The target is an HMA domain-containing protein from Microbacterium, possibly a single domain of it: MGARGAVGTRTRRIMTQDLADIQLLRIDGMTCSHCEHSVTEALVALPEIAAVTADAAAGTARIEAVGALDLDRIDAAVTEAGYRLVR

The starting binder is a nanobody (VHH) of 125 residues: DVQLVESGGGLVQPGGSLRLSCAASGRTSSIYTMGWFRQAPGKAREFVVAIRERPGTDDAVSLEGRFTISRDNAKNTVYLQINSLRPEDTAVYYCASSKTYYRYLPPREDYYDYWGQGTLVTVSS

The site spans a helical face of the target (S33, E36, H37, T40, V44), a loop (L46, P47, I49) and the following strand (A50 to T53). The binder's CDR3 runs along that strand from T100 to R103, while CDR1 and CDR2 meet the helix. Numbering is sequential along each chain, without an antibody scheme. Every structure and effect here comes from computational prediction, and nothing is measured.

## Step 1: T100V

With T100V, the binder's predicted hold on the target loosens sharply. In CDR3, T100 hydrogen-bonds to target T53. Valine has nearly the same shape but a methyl in place of the hydroxyl, and the variant cannot be placed reliably, which suggests the hydroxyl matters.

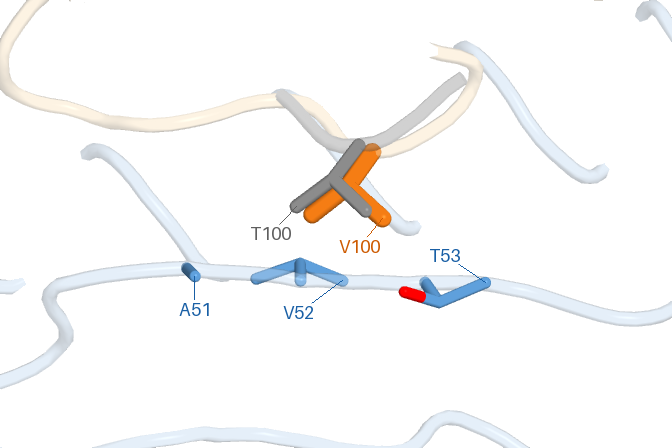
T100V near target A51, V52 and T53, with the old side chain gray, the new one orange and target residues blue. Throughout, dashed lines are the polar contacts of just the one model drawn; the discussion ignores those that don't recur across predictions.

## Step 2: Y32G, Y101R and R103N

Judged against the working design, the Y32G, Y101R and R103N variant has a far looser predicted hold. Y32 lies against target H37 and T40, Y101 covers target T40 and V44, and R103 hydrogen-bonds to the target backbone at V44, L46 and I49. Both rings and the arginine's reach go at once and no dependable pose remains, so we cannot apportion the loss.

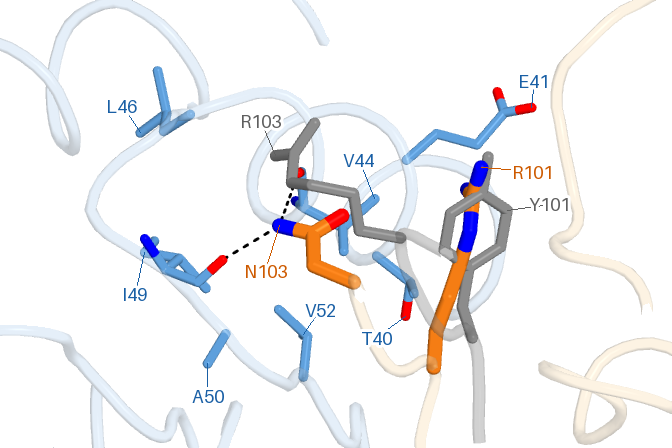
R103N and Y101R with target T40, V44, L46, I49, A50 and V52.

## Step 3: T100I

For T100I, the computed affinity declines steeply. Like valine, isoleucine keeps the branched shape but cannot hydrogen-bond to target T53, and the pose is again uncertain. Extra hydrocarbon seems to be no substitute for the hydroxyl.

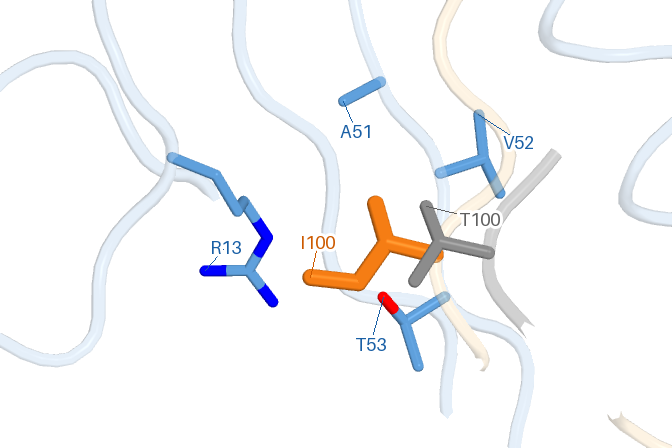
T100I beside target A51, V52 and T53.

## Step 4: Y101N

The predicted effect of Y101N on binding is unfavorable. Besides covering target T40 and V44, Y101 makes a backbone-to-backbone hydrogen bond with target V52. Asparagine could in principle keep that bond, but is probably too small and polar to cover the patch. No trustworthy pose emerges to check this.

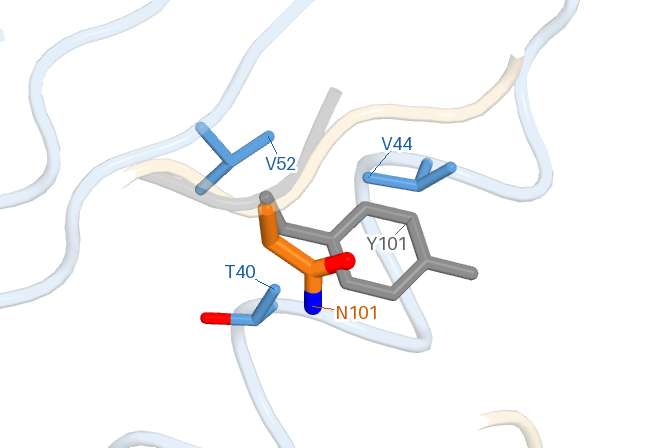
Y101N laid onto the earlier pose, with target T40, V44 and V52.

## Step 5: Y104H

Modelled binding with Y104H improves, and this becomes the working design. Neither tyrosine nor histidine makes a lasting target contact from this CDR3 position. The pose shifts, so the smaller ring may act through the loop's conformation, but the contacts do not explain the gain.

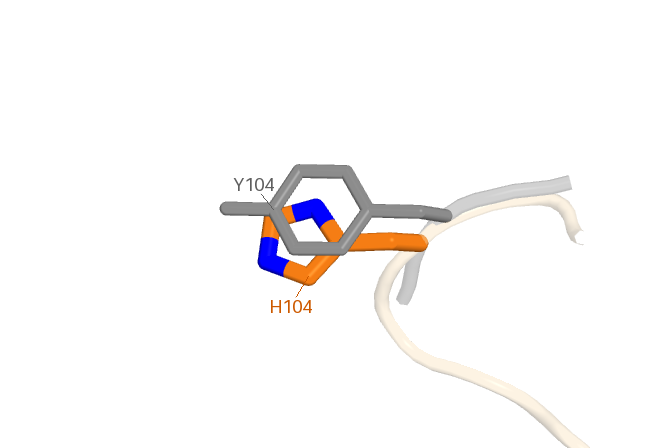
Y104H with the old binder laid onto the new pose and no target residue close enough to draw.

## Step 6: R108D

With R108D present, the binder's hold is expected to stay about the same. R108, in CDR3, has no stable target partner, whereas aspartate forms a salt bridge with target R13 in a shifted pose. An acid suits the target's arginine-rich N-terminal stretch, but exposed salt bridges often contribute little. The working design keeps R108.

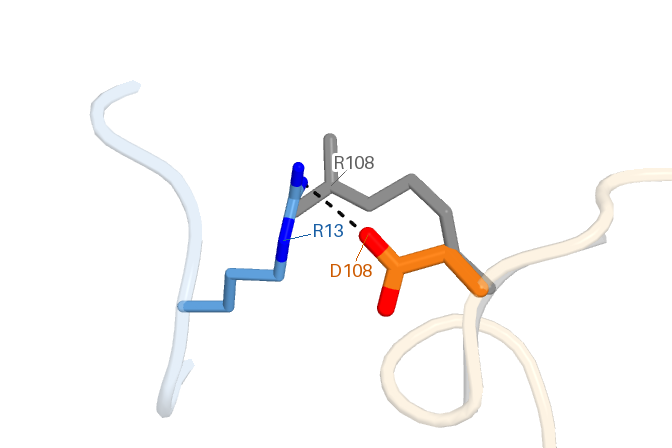
R108D and target R13, with the old binder laid onto the new pose.

## Step 7: R27K, Y32W and Y112K

With R27K, Y32W and Y112K, the predicted hold is essentially unchanged, and none is kept. In the working design, R27 of CDR1 forms a salt bridge with target E36, which lysine loses. W32 still rests on target H37 and T40 but lacks the tyrosine's hydrogen bond to H37. Position 112 makes no regular contact either way. The pose moves and binder R108 pairs with target E64, so losses and gains may cancel.

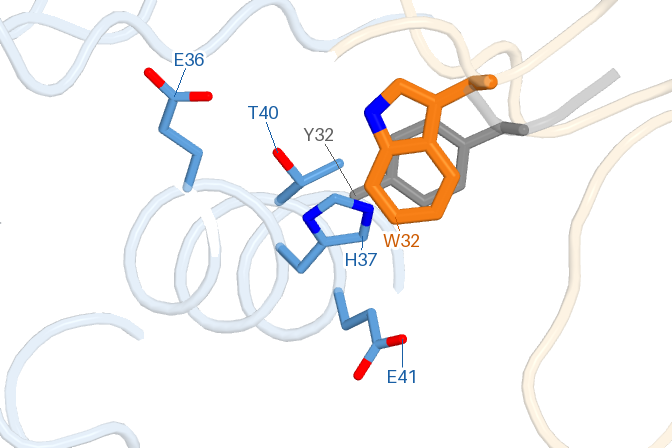
Y32W against target E36, H37, T40 and E41.

## Step 8: E53I, P107V and R108D

Against the working design, the E53I, P107V and R108D variant has a firmer predicted hold, and all three are carried forward. In CDR2, E53 grazes target H37, while I53 has no lasting contact. Neither residue at 107 engages the target, and D108 only brushes target G8 and T9.

In the shifted pose, binder R54 gains a salt bridge with target E41, perhaps helped by removal of the acid next to it. R108D alone was neutral, so the other mutations probably contribute, though neither is isolated.

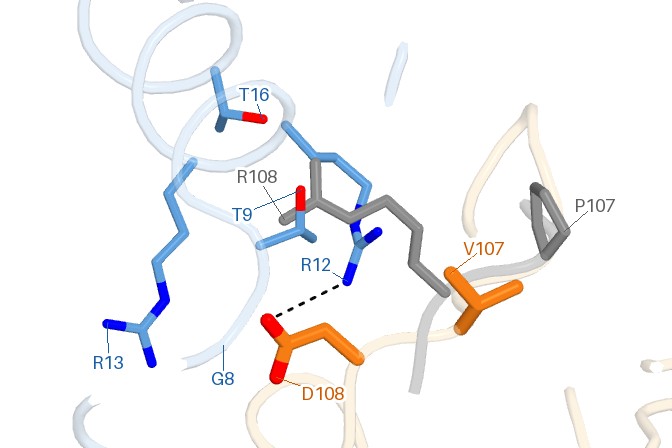
R108D and P107V near target G8, T9, R12 and R13.

## Step 9: D108P, E109Q and Y111I

For the D108P, E109Q and Y111I variant, predicted affinity falls a long way. Three CDR3 contacts disappear: D108 with target G8 and T9, E109 with target R4, and Y111's light touch on target R12. As the pose shifts, binder S29 loses the hydrogen bonds it has been making to target S33 and H37, and Y101 leaves target T40. That disturbance of the main site may be the larger cost, but we cannot assign it to one mutation.

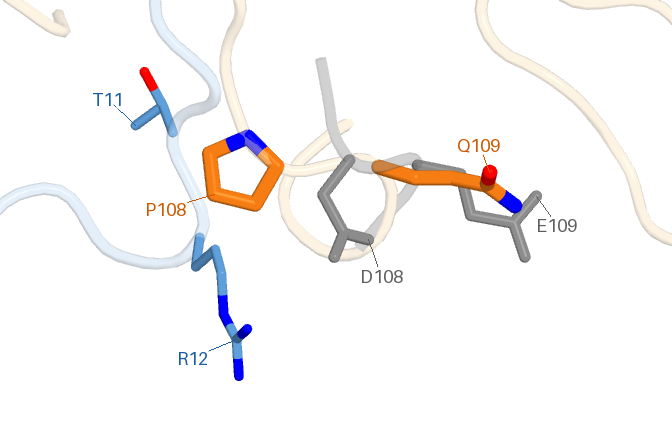
D108P and E109Q near target T11 and R12, with the old binder laid onto the new pose.

## Step 10: K99T

K99T has a strongly unfavorable effect on modelled binding. The long CDR3 lysine lies against target T53, which the shorter threonine hardly reaches. Binder S29 also loses its hydrogen bond to target S33, and R54 its salt bridge to target E41. The lysine's length plausibly helps seat this end of the loop.

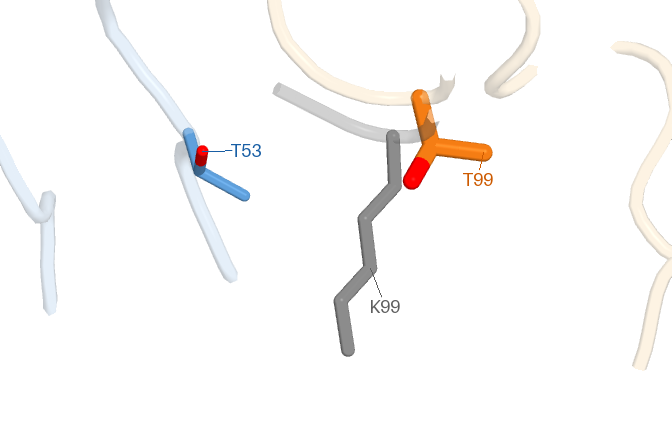
K99T next to target T53.

## Step 11: Y32R, Y101D and V107Y

Predicted binding with Y32R, Y101D and V107Y worsens greatly, and no reliable pose is found. V107 has no regular target contact, but the two tyrosines cover target H37, T40 and V44. Putting charges on that partly nonpolar surface is the likely trouble, although the mutations are not separated.

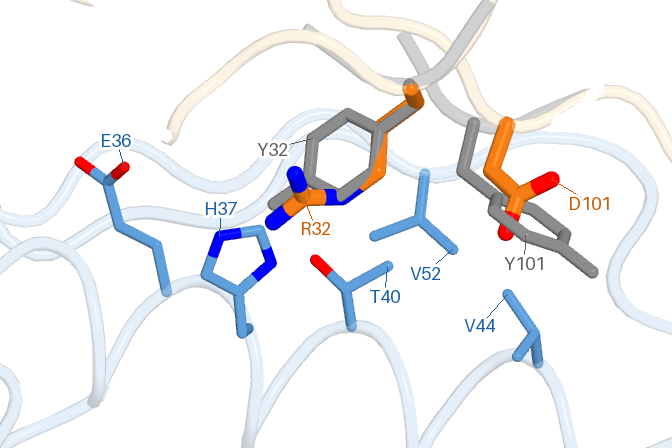
Y101D and Y32R laid onto the earlier pose, with target H37, T40, V44 and V52.

## Step 12: Y32L, V107Y and D108Q

Given Y32L, V107Y and D108Q, the hold is expected to loosen considerably. Leucine only skims target H37 and T40 and cannot make the tyrosine's hydrogen bond. Y107 finds no partner, and Q108 loses the light contact with target G8 and T9. The shifted pose brings binder Y102 and Y111 onto target R13, apparently without compensating. The missing ring at 32 is a suspect, but is not isolated here.

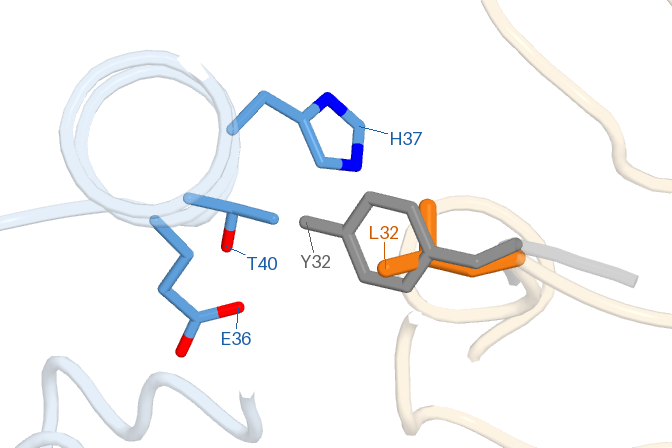
Y32L beside target E36, H37 and T40.

## Step 13: E109A

With E109A, the computed hold stays much as it was. Alanine gives up the glutamate's contact with target R4, the pose shifts, and binder S29 loses its backbone hydrogen bond to target H37. Neither contact appears essential. The working design keeps E109.

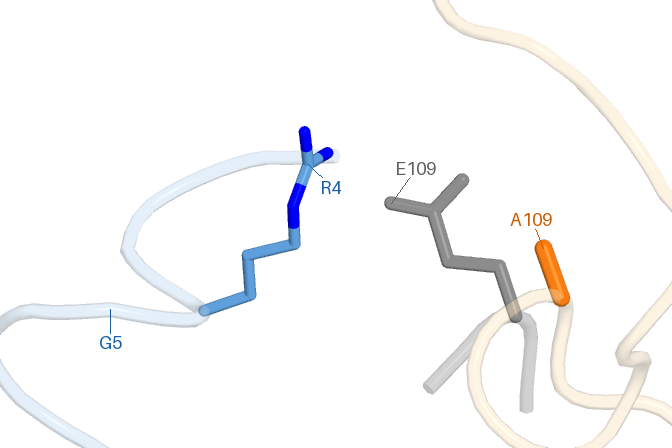
E109A near target R4 and G5.

## Step 14: D108M

Compared with the working design, D108M has a much looser predicted hold. In a shifted pose, methionine settles against target T9, which aspartate only brushes, so the contacts do not explain the loss. Since arginine and aspartate performed alike earlier, the position may prefer a charged, water-exposed side chain to a nonpolar one.

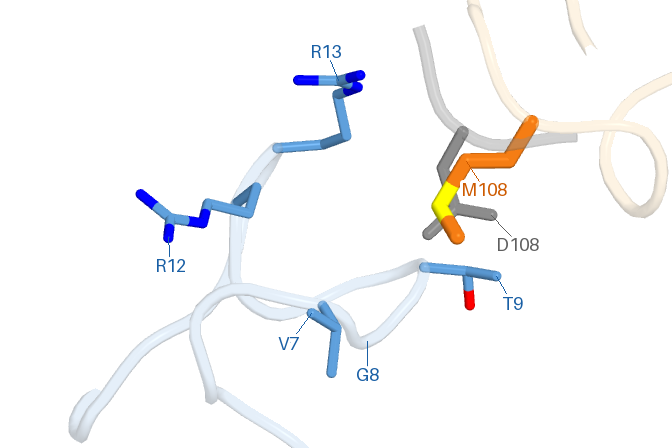
D108M among target G8, T9, R12 and R13.

## Step 15: Y102A, R103V and V107G

For Y102A, R103V and V107G, modelled affinity drops heavily and the pose becomes uncertain. Y102 rests on target A51. R103 lies along target P47 and A50, pairs backbones with A50 and bonds to the backbone of V44, L46 and I49. Alanine lacks the ring, valine has no side-chain hydrogen-bond donors, and glycine may loosen the loop at a position without target contacts. Any of these could contribute.

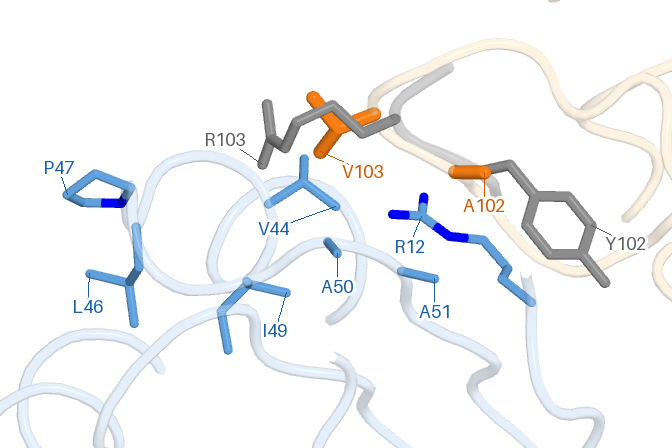
R103V and Y102A with target V44, L46, P47, I49, A50 and A51.

## Step 16: Y32A

The computed effect of Y32A on binding is very unfavorable. Alanine loses both the packing against target H37 and T40 and the hydrogen bond to H37. The pose shifts, binder S29 lets go of target S33, and Y111 picks up target M15. As a single mutation, this points directly to the importance of the side chain at 32.

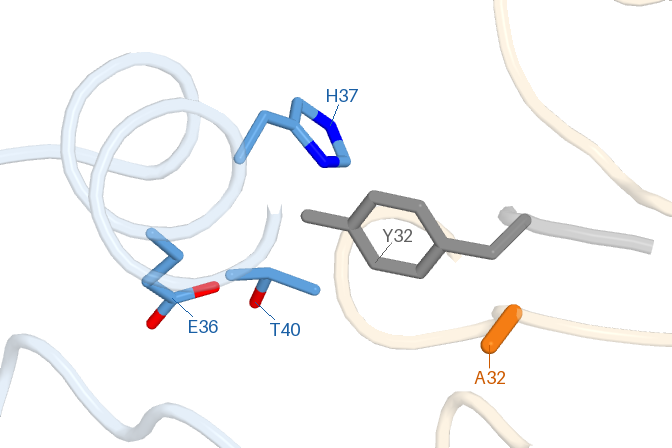
Y32A opposite target E36, H37 and T40.

## Step 17: Y32K

Predicted binding with Y32K worsens sharply. Lysine forms a salt bridge with target E36 and still lies against H37, but loses the T40 contact and the hydrogen bond to H37. In the new pose, binder P55 meets target H37 and R103 rests on target V44, while S29 loses its bonds to target S33 and H37. A charge pair seems a poor replacement for a broad, flat ring.

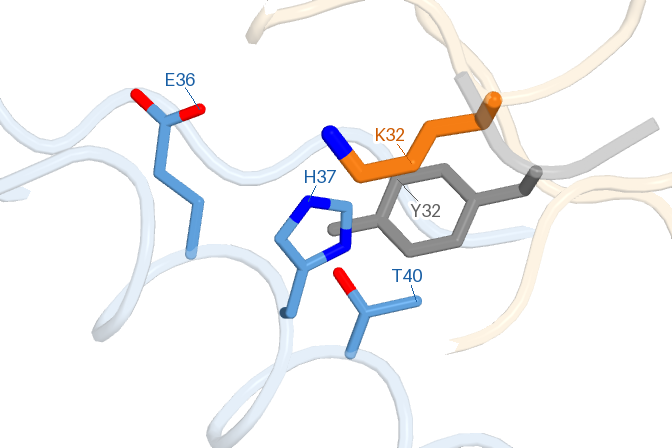
Y32K with target E36, H37 and T40.

## Step 18: Y111Q

With Y111Q in place, the hold is expected to tighten, and the mutation is kept. Y111 only grazes target R12, and glutamine makes no lasting contact. The pose shifts and binder R54 loses its salt bridge to target E41, so the contacts do not account for the gain. A smaller polar residue may simply suit this peripheral CDR3 position.

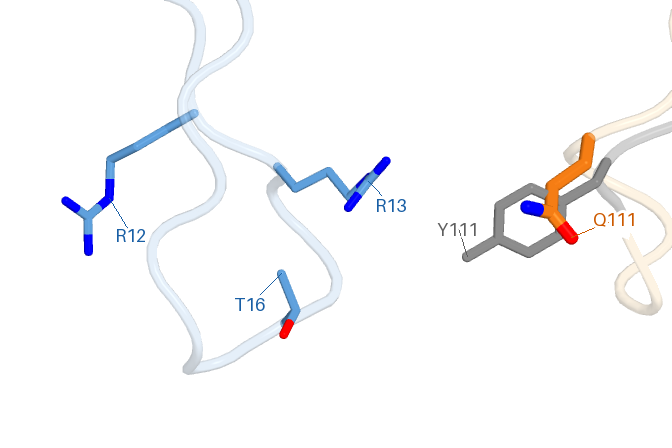
Y111Q near target R12, R13 and T16.

## The final design

The best design carries E53I, Y104H, P107V, R108D and Y111Q: DVQLVESGGGLVQPGGSLRLSCAASGRTSSIYTMGWFRQAPGKAREFVVAIRIRPGTDDAVSLEGRFTISRDNAKNTVYLQINSLRPEDTAVYYCASSKTYYRHLPVDEDQYDYWGQGTLVTVSS

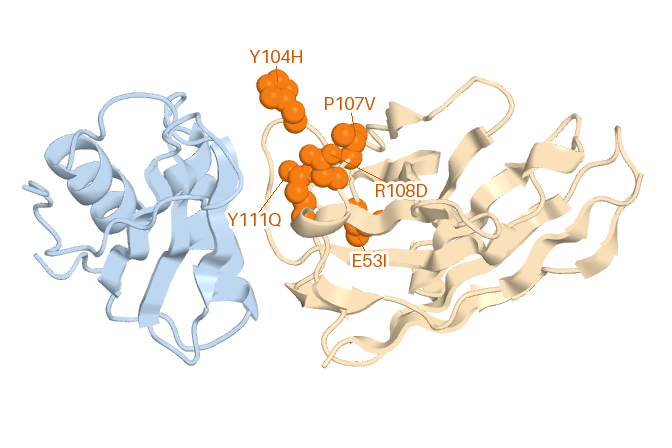
The final complex, with the target pale blue, the binder pale orange and side chains that differ from the start as orange spheres.

Its predicted binding is far better than the starting binder's, and its interface is modelled with confidence. None of the five mutated residues is among the main contacts, so they probably act by changing how the loops sit.

## What the target wants

Along the target strand, the predictions favor keeping binder residues 99 to 103. That means a long side chain at K99 and a hydroxyl at T100, both for target T53, and a ring at Y101 over target T40 and V44. Y102 covers target A51, and R103 donates hydrogen bonds to the target backbone at V44, L46 and I49, though these two were only mutated together with others. The backbones of Y101 and R103 pair with target V52 and A50.

On the helix, they favor an aromatic at binder position 32 against target H37 and T40. Tyrosine hydrogen-bonds to both in the final model, and tryptophan appears tolerated in the one combination tried. Around it, binder R27 pairs with target E36, S29 bonds to target S33 and H37, and R54 engages target H37.

The predictions disfavor aliphatic residues at 100, shortening K99, giving up the rings at 32 or 101, and methionine at 108. They give little reason to chase isolated salt bridges or contacts with the target's N-terminal stretch, and favor preserving the core while varying the loop residues around it.